Designing a minibinder for an archaeal nucleotidyltransferase domain

The target is a polymerase beta nucleotidyltransferase domain-containing protein from Archaea.

Target sequence: MEENSLKDLNEEYAALLKEYLEKVKNRVTGVLLFGSVARREELPFPQSDIDMIVVAKDLPSDFFQRAELVRKIENCPSLLQSIWMTEEEFISQFKAGAGYLLDAIHEGKIIYDRGFLRKIIPQAKHELEVKGIRRVGSAWVRPVKD

Starting binder sequence: MRYTVMFRTKDGLEVSVSVKDLKDVKLYKEDGDTVLEVNGQPWVLDEKSKVVIYSPEKNEILYLEN

Predicted starting complex, target first:
């Protein structure tokens, strides 16, 4: 249980996140909060988006079928900006160097986890370090290699 | 909505950066160089660089002309 991560956040955003987690917890294996709310740089509620990576064991591969499933599960305000992926997709997007996911790994707070996120995030942070992938401003940068 | 923008710079860097709005991605020419401005930061692109914009939510890949 990762519920105590929420108490360090702005109370109004945290209240919305608690409500969200109750809707999704039985369907997902992890929720990683990132962006301004996670960094405590948010604007007064409700002016900032709530950015999340939401991980599940199984999701439709078809874009429209996935979007319909997620919409029914979440049924949430547009303020909540979730990106849903499988555990396998999380790993592949990390290996591809997806900037939004690198942001989430770097700054994110695990607000729900069944074991996947607490295992994979330290490994991912270590891999970034050994590969020399650096953050410059808002960008992730590495030398071109052949 | 969140996008990932990927490109190579003239001085040999691979760059990946997140943007929330495509209006924060600008491509223009300056003194013979192709410049990509992302979140207000200019980058001089490698002449052969593609600019790849990926939307994880839409599972879409877009390319900008270089």

Every structure and every effect on binding described here comes from computation, not from experiment.

Round 1. With L13D+S16A applied, binding to the target is presumably much reduced. Both positions lie in the binder's second strand, which pairs with the target's backbone. Asp13 still touches the target's Val141, but puts a charge where leucine offered a hydrophobic surface. Ala16 keeps its backbone pairing with the target's Trp140 but, lacking a hydroxyl, loses the hydrogen bonds to the Gly97 and Gly99 backbone. The binder's Arg8 and Gly12 also let go of the target's Val144. Either edit could be responsible, and the starting design remains the running best.

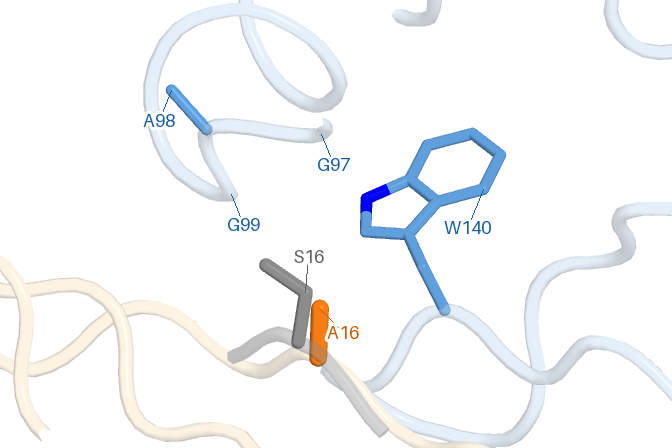
S16A near the target's Gly97, Ala98, Gly99 and Trp140, with the old side chain gray, the new one orange and target residues blue. Here and below, any dashes link polar atoms that lie close in one sampled model; the text goes by what most predictions agree on, which may be fewer bonds.

Round 2. When R8V is applied, binding should persist about unchanged. In the binder's first strand, valine rests against the target's Val144 just as arginine does. That suggests the contact needs only some nonpolar surface, with little role for the positive charge. The edit is not kept.

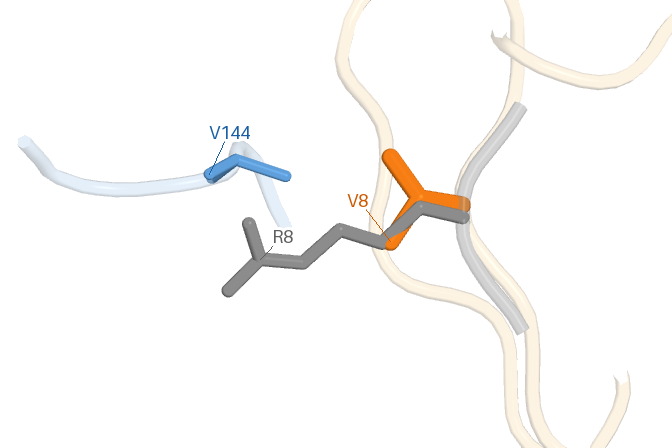
R8V beside the target's Val144.

Round 3. On this prediction, Q41K would make binding no different. Gln41, in the binder's fifth strand, only grazes the target's Val136, and lysine finds no lasting contact. So peripheral a position probably has little to lose, and Gln41 stays.

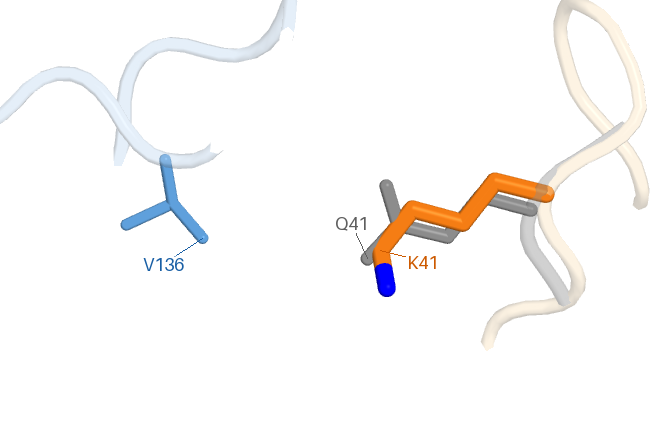
Q41K near the target's Val136.

Round 4. For the Y54F variant, we'd expect binding to be on par with the running best's. Tyr54, in the binder's sixth strand, lies against the target's Gln93 and hydrogen-bonds to it. Phenylalanine has no hydroxyl to offer and meets the target's Tyr100 instead. Either the hydrogen bond is worth little or the aromatic contact makes up for it. Tyr54 is retained.

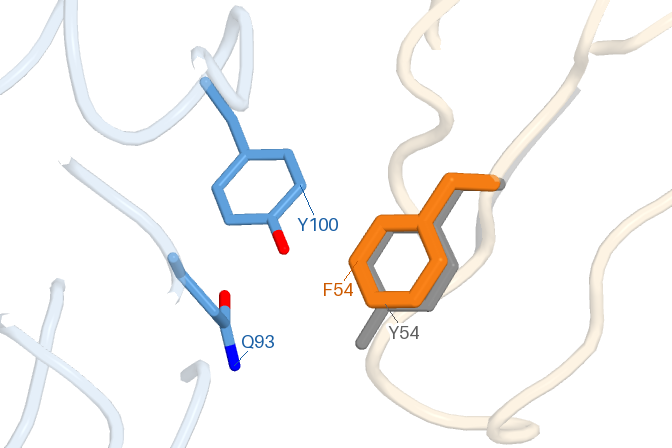
Y54F with the target's Gln93 and Tyr100.

Round 5. With M6Q applied, binding is presumably enhanced. Met6, in the binder's first strand, merely brushes the target's Ala96, Gly97 and Ala98, whereas glutamine hydrogen-bonds to the backbone of Ala96 and Gly97. An amide plausibly suits this exposed backbone better than a nonpolar chain does. The predicted gain comes even though the binder's Ser16 loses its bond to the target's Gly99, and its Tyr54 leaves Gln93. M6Q enters the running best.

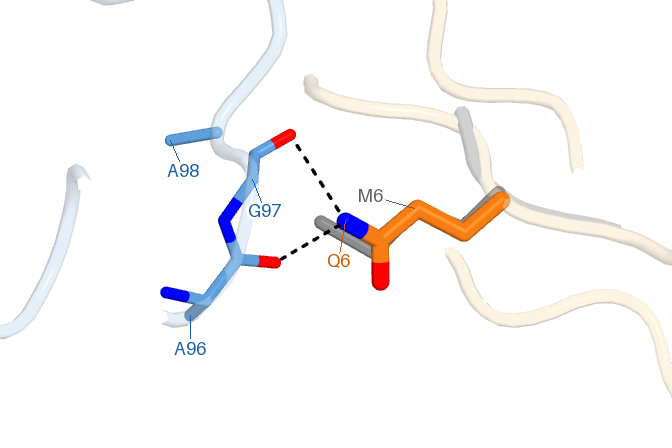
M6Q beside the target's Ala96, Gly97 and Ala98.

Round 6. When V15M is applied, binding should weaken sharply. Val15 sits in the middle of the binder's pairing strand, against the target's Val141. With methionine there, the prediction finds no reliable placement for the binder, so there are no new contacts to inspect. Valine branches at its beta carbon and favors strands, and a longer, more flexible chain may disturb the pairing. Val15 stays.

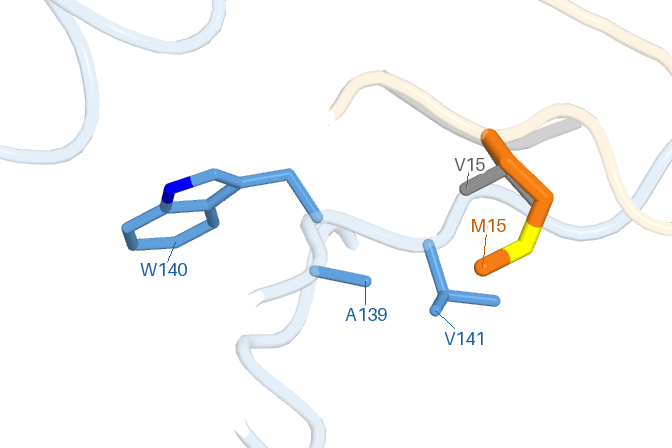
V15M with the target's Ala139, Trp140 and Val141.

Round 7. On this prediction, R8Y+E14Q would make binding weaker. The binder's Tyr8 preserves the contact with the target's Val144. In the pairing strand, Gln14 keeps the backbone bond to the target's Arg142, but trades glutamate's salt bridge with that residue for a neutral hydrogen bond and no longer touches Val144. The cost could lie there or in the bulk of the tyrosine ring; this pair cannot tell us which. Both edits are dropped.

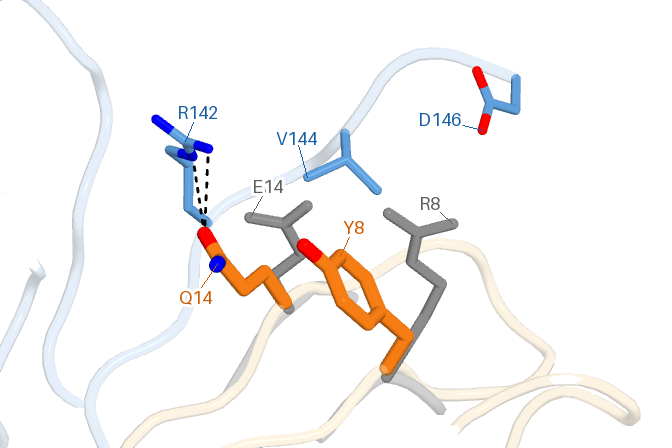
E14Q and R8Y near the target's Arg142, Val144 and Asp146.

Round 8. For the V17I variant, we'd expect binding to be much like the running best's. Val17, further along the binder's pairing strand, touches the target's Ser138 and Ala139, while isoleucine touches only Ala139. The extra carbon seems to be accommodated without adding useful contact, and the edit is set aside.

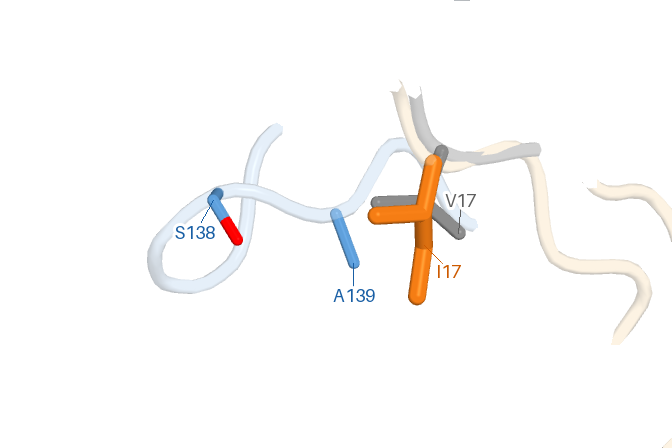
V17I beside the target's Ser138 and Ala139.

Round 9. With R2E+E14D applied, binding is presumably greatly reduced. Arg2, in the binder's N-terminal loop, forms a salt bridge with the target's Asp51 and lies against Phe34 and Tyr100. Glutamate keeps only the Tyr100 contact and brings a negative charge close to Asp51. The binder's shorter Asp14 still pairs with the target's Arg142 backbone, but loses the salt bridge and the Val144 contact. Charge repulsion is a likely contributor, though it is not tested alone. Neither edit is kept.

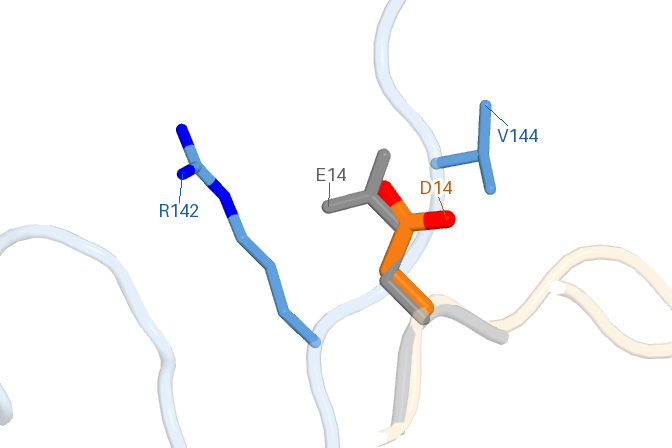
E14D with the target's Arg142 and Val144.

Round 10. When T4D+D11S is applied, binding should strengthen. In the binder's first strand, Asp4 does what threonine does, touching the target's Ala98 and hydrogen-bonding to the Gly99 backbone. A carboxylate is a good acceptor for backbone NH groups, which may help. Position 11, in a binder loop, has no lasting target contact as either residue. The contacts do not explain the gain or assign it to one edit. Both join M6Q in the running best.

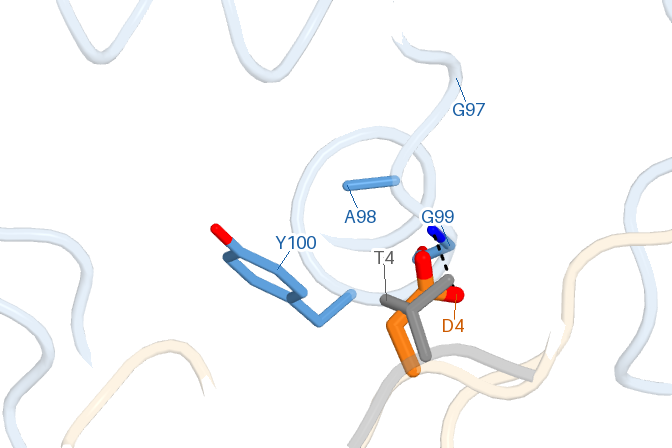
T4D beside the target's Gly97, Ala98, Gly99 and Tyr100.

Round 11. On this prediction, G12S+S16D would make binding weaker. The binder's Ser12 and Asp16 preserve the backbone pairing with the target's Val144 and Trp140, respectively. Asp16, however, bonds to the target's Gly99 backbone where serine bonds to Gly97, and the binder's Asp4 shifts from Ala98 toward Gly99 and Tyr100. Two carboxylates may crowd the same loop, or position 12 may need glycine's flexibility. The running best is unchanged.

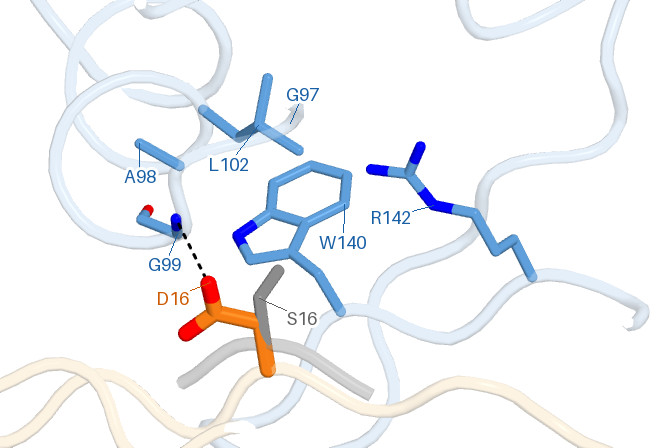
S16D among the target's Gly97, Ala98, Gly99, Leu102, Trp140 and Arg142.

Round 12. For the Q6L+R8P+W43M variant, we'd expect binding to be far weaker than the running best's. None of the new residues holds a contact with the target. The binder's Gln6, only lightly touching the target's Ala96 to Ala98 in this model, becomes a leucine unable to make side-chain hydrogen bonds. Pro8 loses the target's Val144, and Met43, in the fifth strand, loses Ala139. Proline has no backbone NH and may distort the first strand, which could explain why the binder's neighboring Gly12 and Val15 also lose their partners. The blame cannot be divided, and all three edits are discarded.

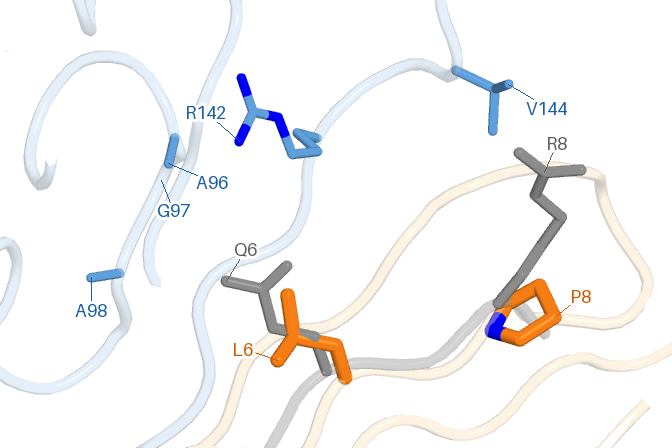
Q6L and R8P with the target's Ala96, Gly97, Ala98, Arg142 and Val144.

Round 13. With M1Q+V15R+P56A applied, binding is presumably much reduced, and no trustworthy arrangement of the complex emerges. In the running best, the backbone of the binder's Met1 bonds to the target's Gln81, Val15 meets Val141, and the loop residue Pro56 rests on Ile83 and Tyr100. Round 6 makes the long, charged Arg15 the leading suspect, although the other edits may contribute. None is carried forward.

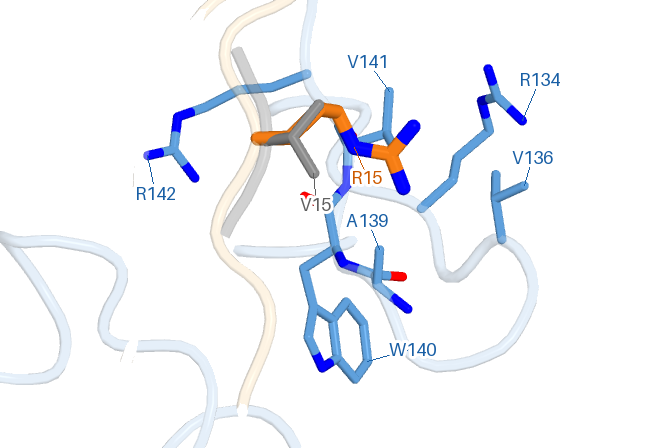
V15R, with the variant laid onto the earlier design's pose, near the target's Arg134, Val136, Ala139, Trp140, Val141 and Arg142.

Round 14. When E14M is applied, binding should hold about steady. The binder's Met14 gives up the salt bridge to the target's Arg142 and the contact with Val144, but still pairs with the Arg142 backbone and lies along that residue. The salt bridge thus appears dispensable, at least when a long side chain preserves the packing. This cautions against blaming rounds 7 and 9 on the salt bridge alone. Glu14 stays.

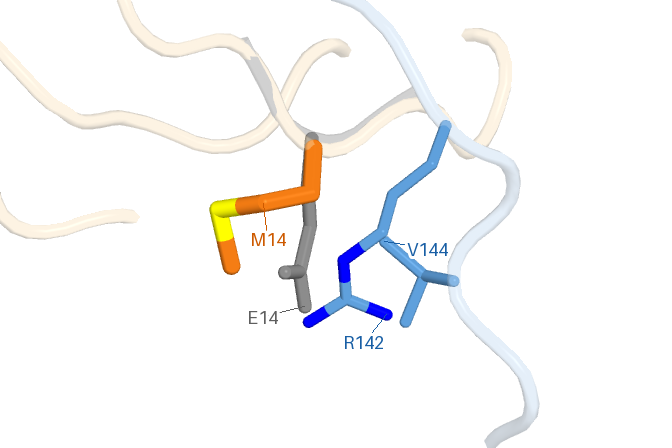
E14M beside the target's Arg142 and Val144.

Round 15. On this prediction, R2I+V15I would leave binding about the same. The binder's Ile2 forfeits the salt bridge with the target's Asp51 but nestles against Phe34, Ile83 and Tyr100, so hydrophobic contact may compensate. Its Ile15 keeps the contact with the target's Val141. Unlike methionine and arginine, isoleucine is beta-branched, which supports the idea that position 15 needs a valine-like shape. The pair is not adopted.

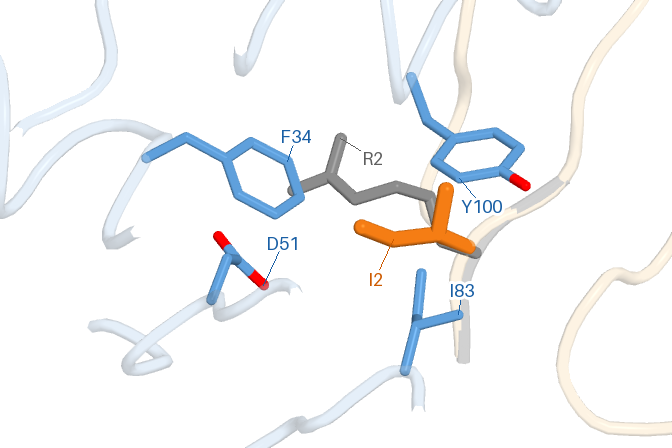
R2I among the target's Phe34, Asp51, Ile83 and Tyr100.

Round 16. For the R2Q+D4E variant, we'd expect binding to be far weaker than the running best's. The binder's Gln2 touches the target's Ile83 but loses Phe34 and the Asp51 salt bridge, offering neither arginine's charge nor isoleucine's hydrophobicity. The longer Glu4 extends its contacts to the target's Tyr100, backbone included, yet the binder's Pro56 loses Ile83 and its Asn59 loses Phe63. Either edit might be shifting the binder, and new contacts at one spot need not improve the whole. Both are dropped.

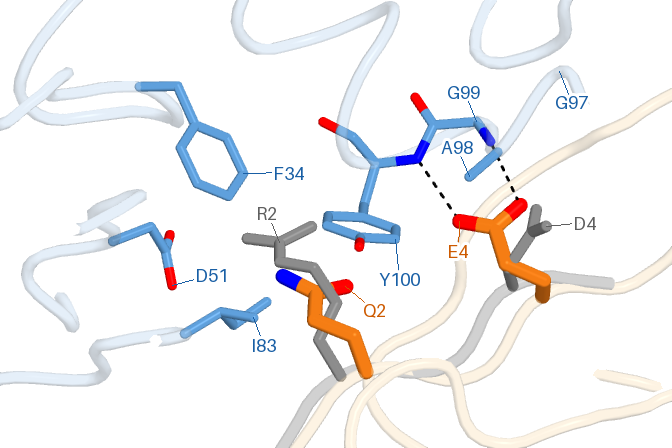
D4E and R2Q near the target's Phe34, Asp51, Ile83, Gly97, Ala98, Gly99 and Tyr100.

Round 17. With V17A+S55I+E57Q applied, binding is presumably enhanced. The binder's Ala17 keeps contact with the target's Ala139 and gives up Ser138. Position 55, in the sixth strand, has no lasting target contact before or after, though isoleucine may steady that strand. In the following loop, Glu57 only skims the target's Phe63 and Gln81 to Ile83, whereas neutral Gln57 settles against Ile83. The binder's Arg2 also gains the target's Ile83, and its Trp43 gains Val136. A snugger overall fit is plausible, but no single edit can take the credit. All three are kept.

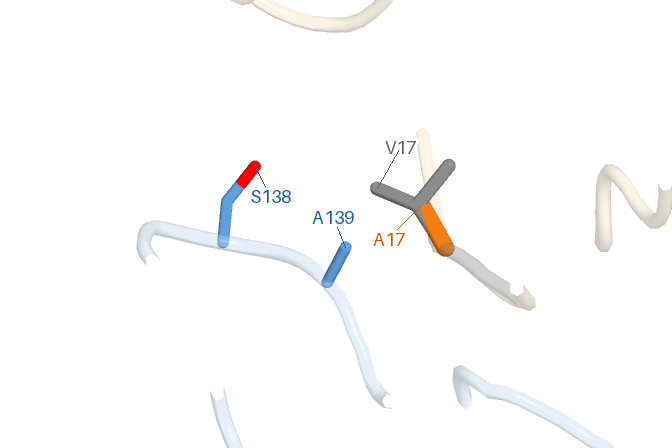
V17A beside the target's Ser138 and Ala139.

The best design overall carries T4D+M6Q+D11S+V17A+S55I+E57Q. It is predicted to bind far better than the starting design, and its modelled interface is a confident one.

Final binder sequence: MRYDVQFRTKSGLEVSASVKDLKDVKLYKEDGDTVLEVNGQPWVLDEKSKVVIYIPQKNEILYLEN

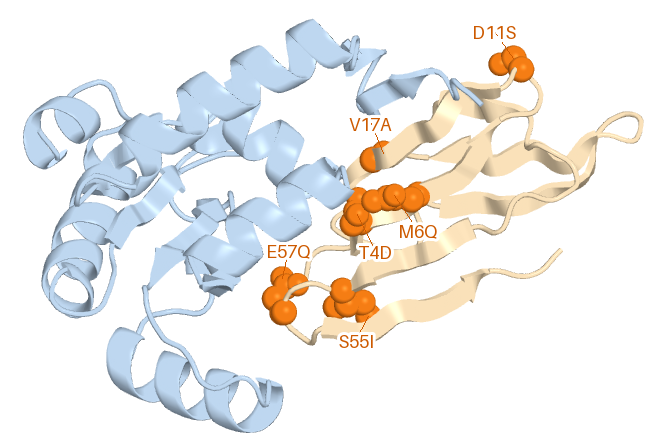
The whole final complex, with the target pale blue, the binder pale orange and the side chains that differ from the start as orange spheres.

The predictions favor, first, a binder strand that pairs with the target's edge, joining binder Gly12, Glu14 and Ser16 to target Val144, Arg142 and Trp140 through the backbone. Binder position 15, against the target's Val141, is best given valine or isoleucine, with Leu13 and Trp43 supplying hydrophobic cover nearby. Position 14 accepts glutamate or methionine, position 17 a small or branched nonpolar residue, and position 8 arginine or valine.

At the target's loop from Ala96 to Tyr100, the predictions favor polar side chains that bond to backbone: glutamine at binder position 6, serine at 16 and, less certainly, aspartate at 4. Near the target's Phe34, Asp51 and Ile83, binder position 2 appears to need either arginine's charge or isoleucine's packing. The final model also has the binder's Lys20 bridging to the target's Asp49 and Asp51, though this is never varied, and its Pro56 and Gln57 resting on Ile83.

The clearest thing to avoid is a long side chain without beta branching at binder position 15. On the weaker evidence of combined edits, the predictions also disfavor glutamate or glutamine at 2, glutamate at 4, proline at 8, aspartate at 13 or 14, and replacing Ser16.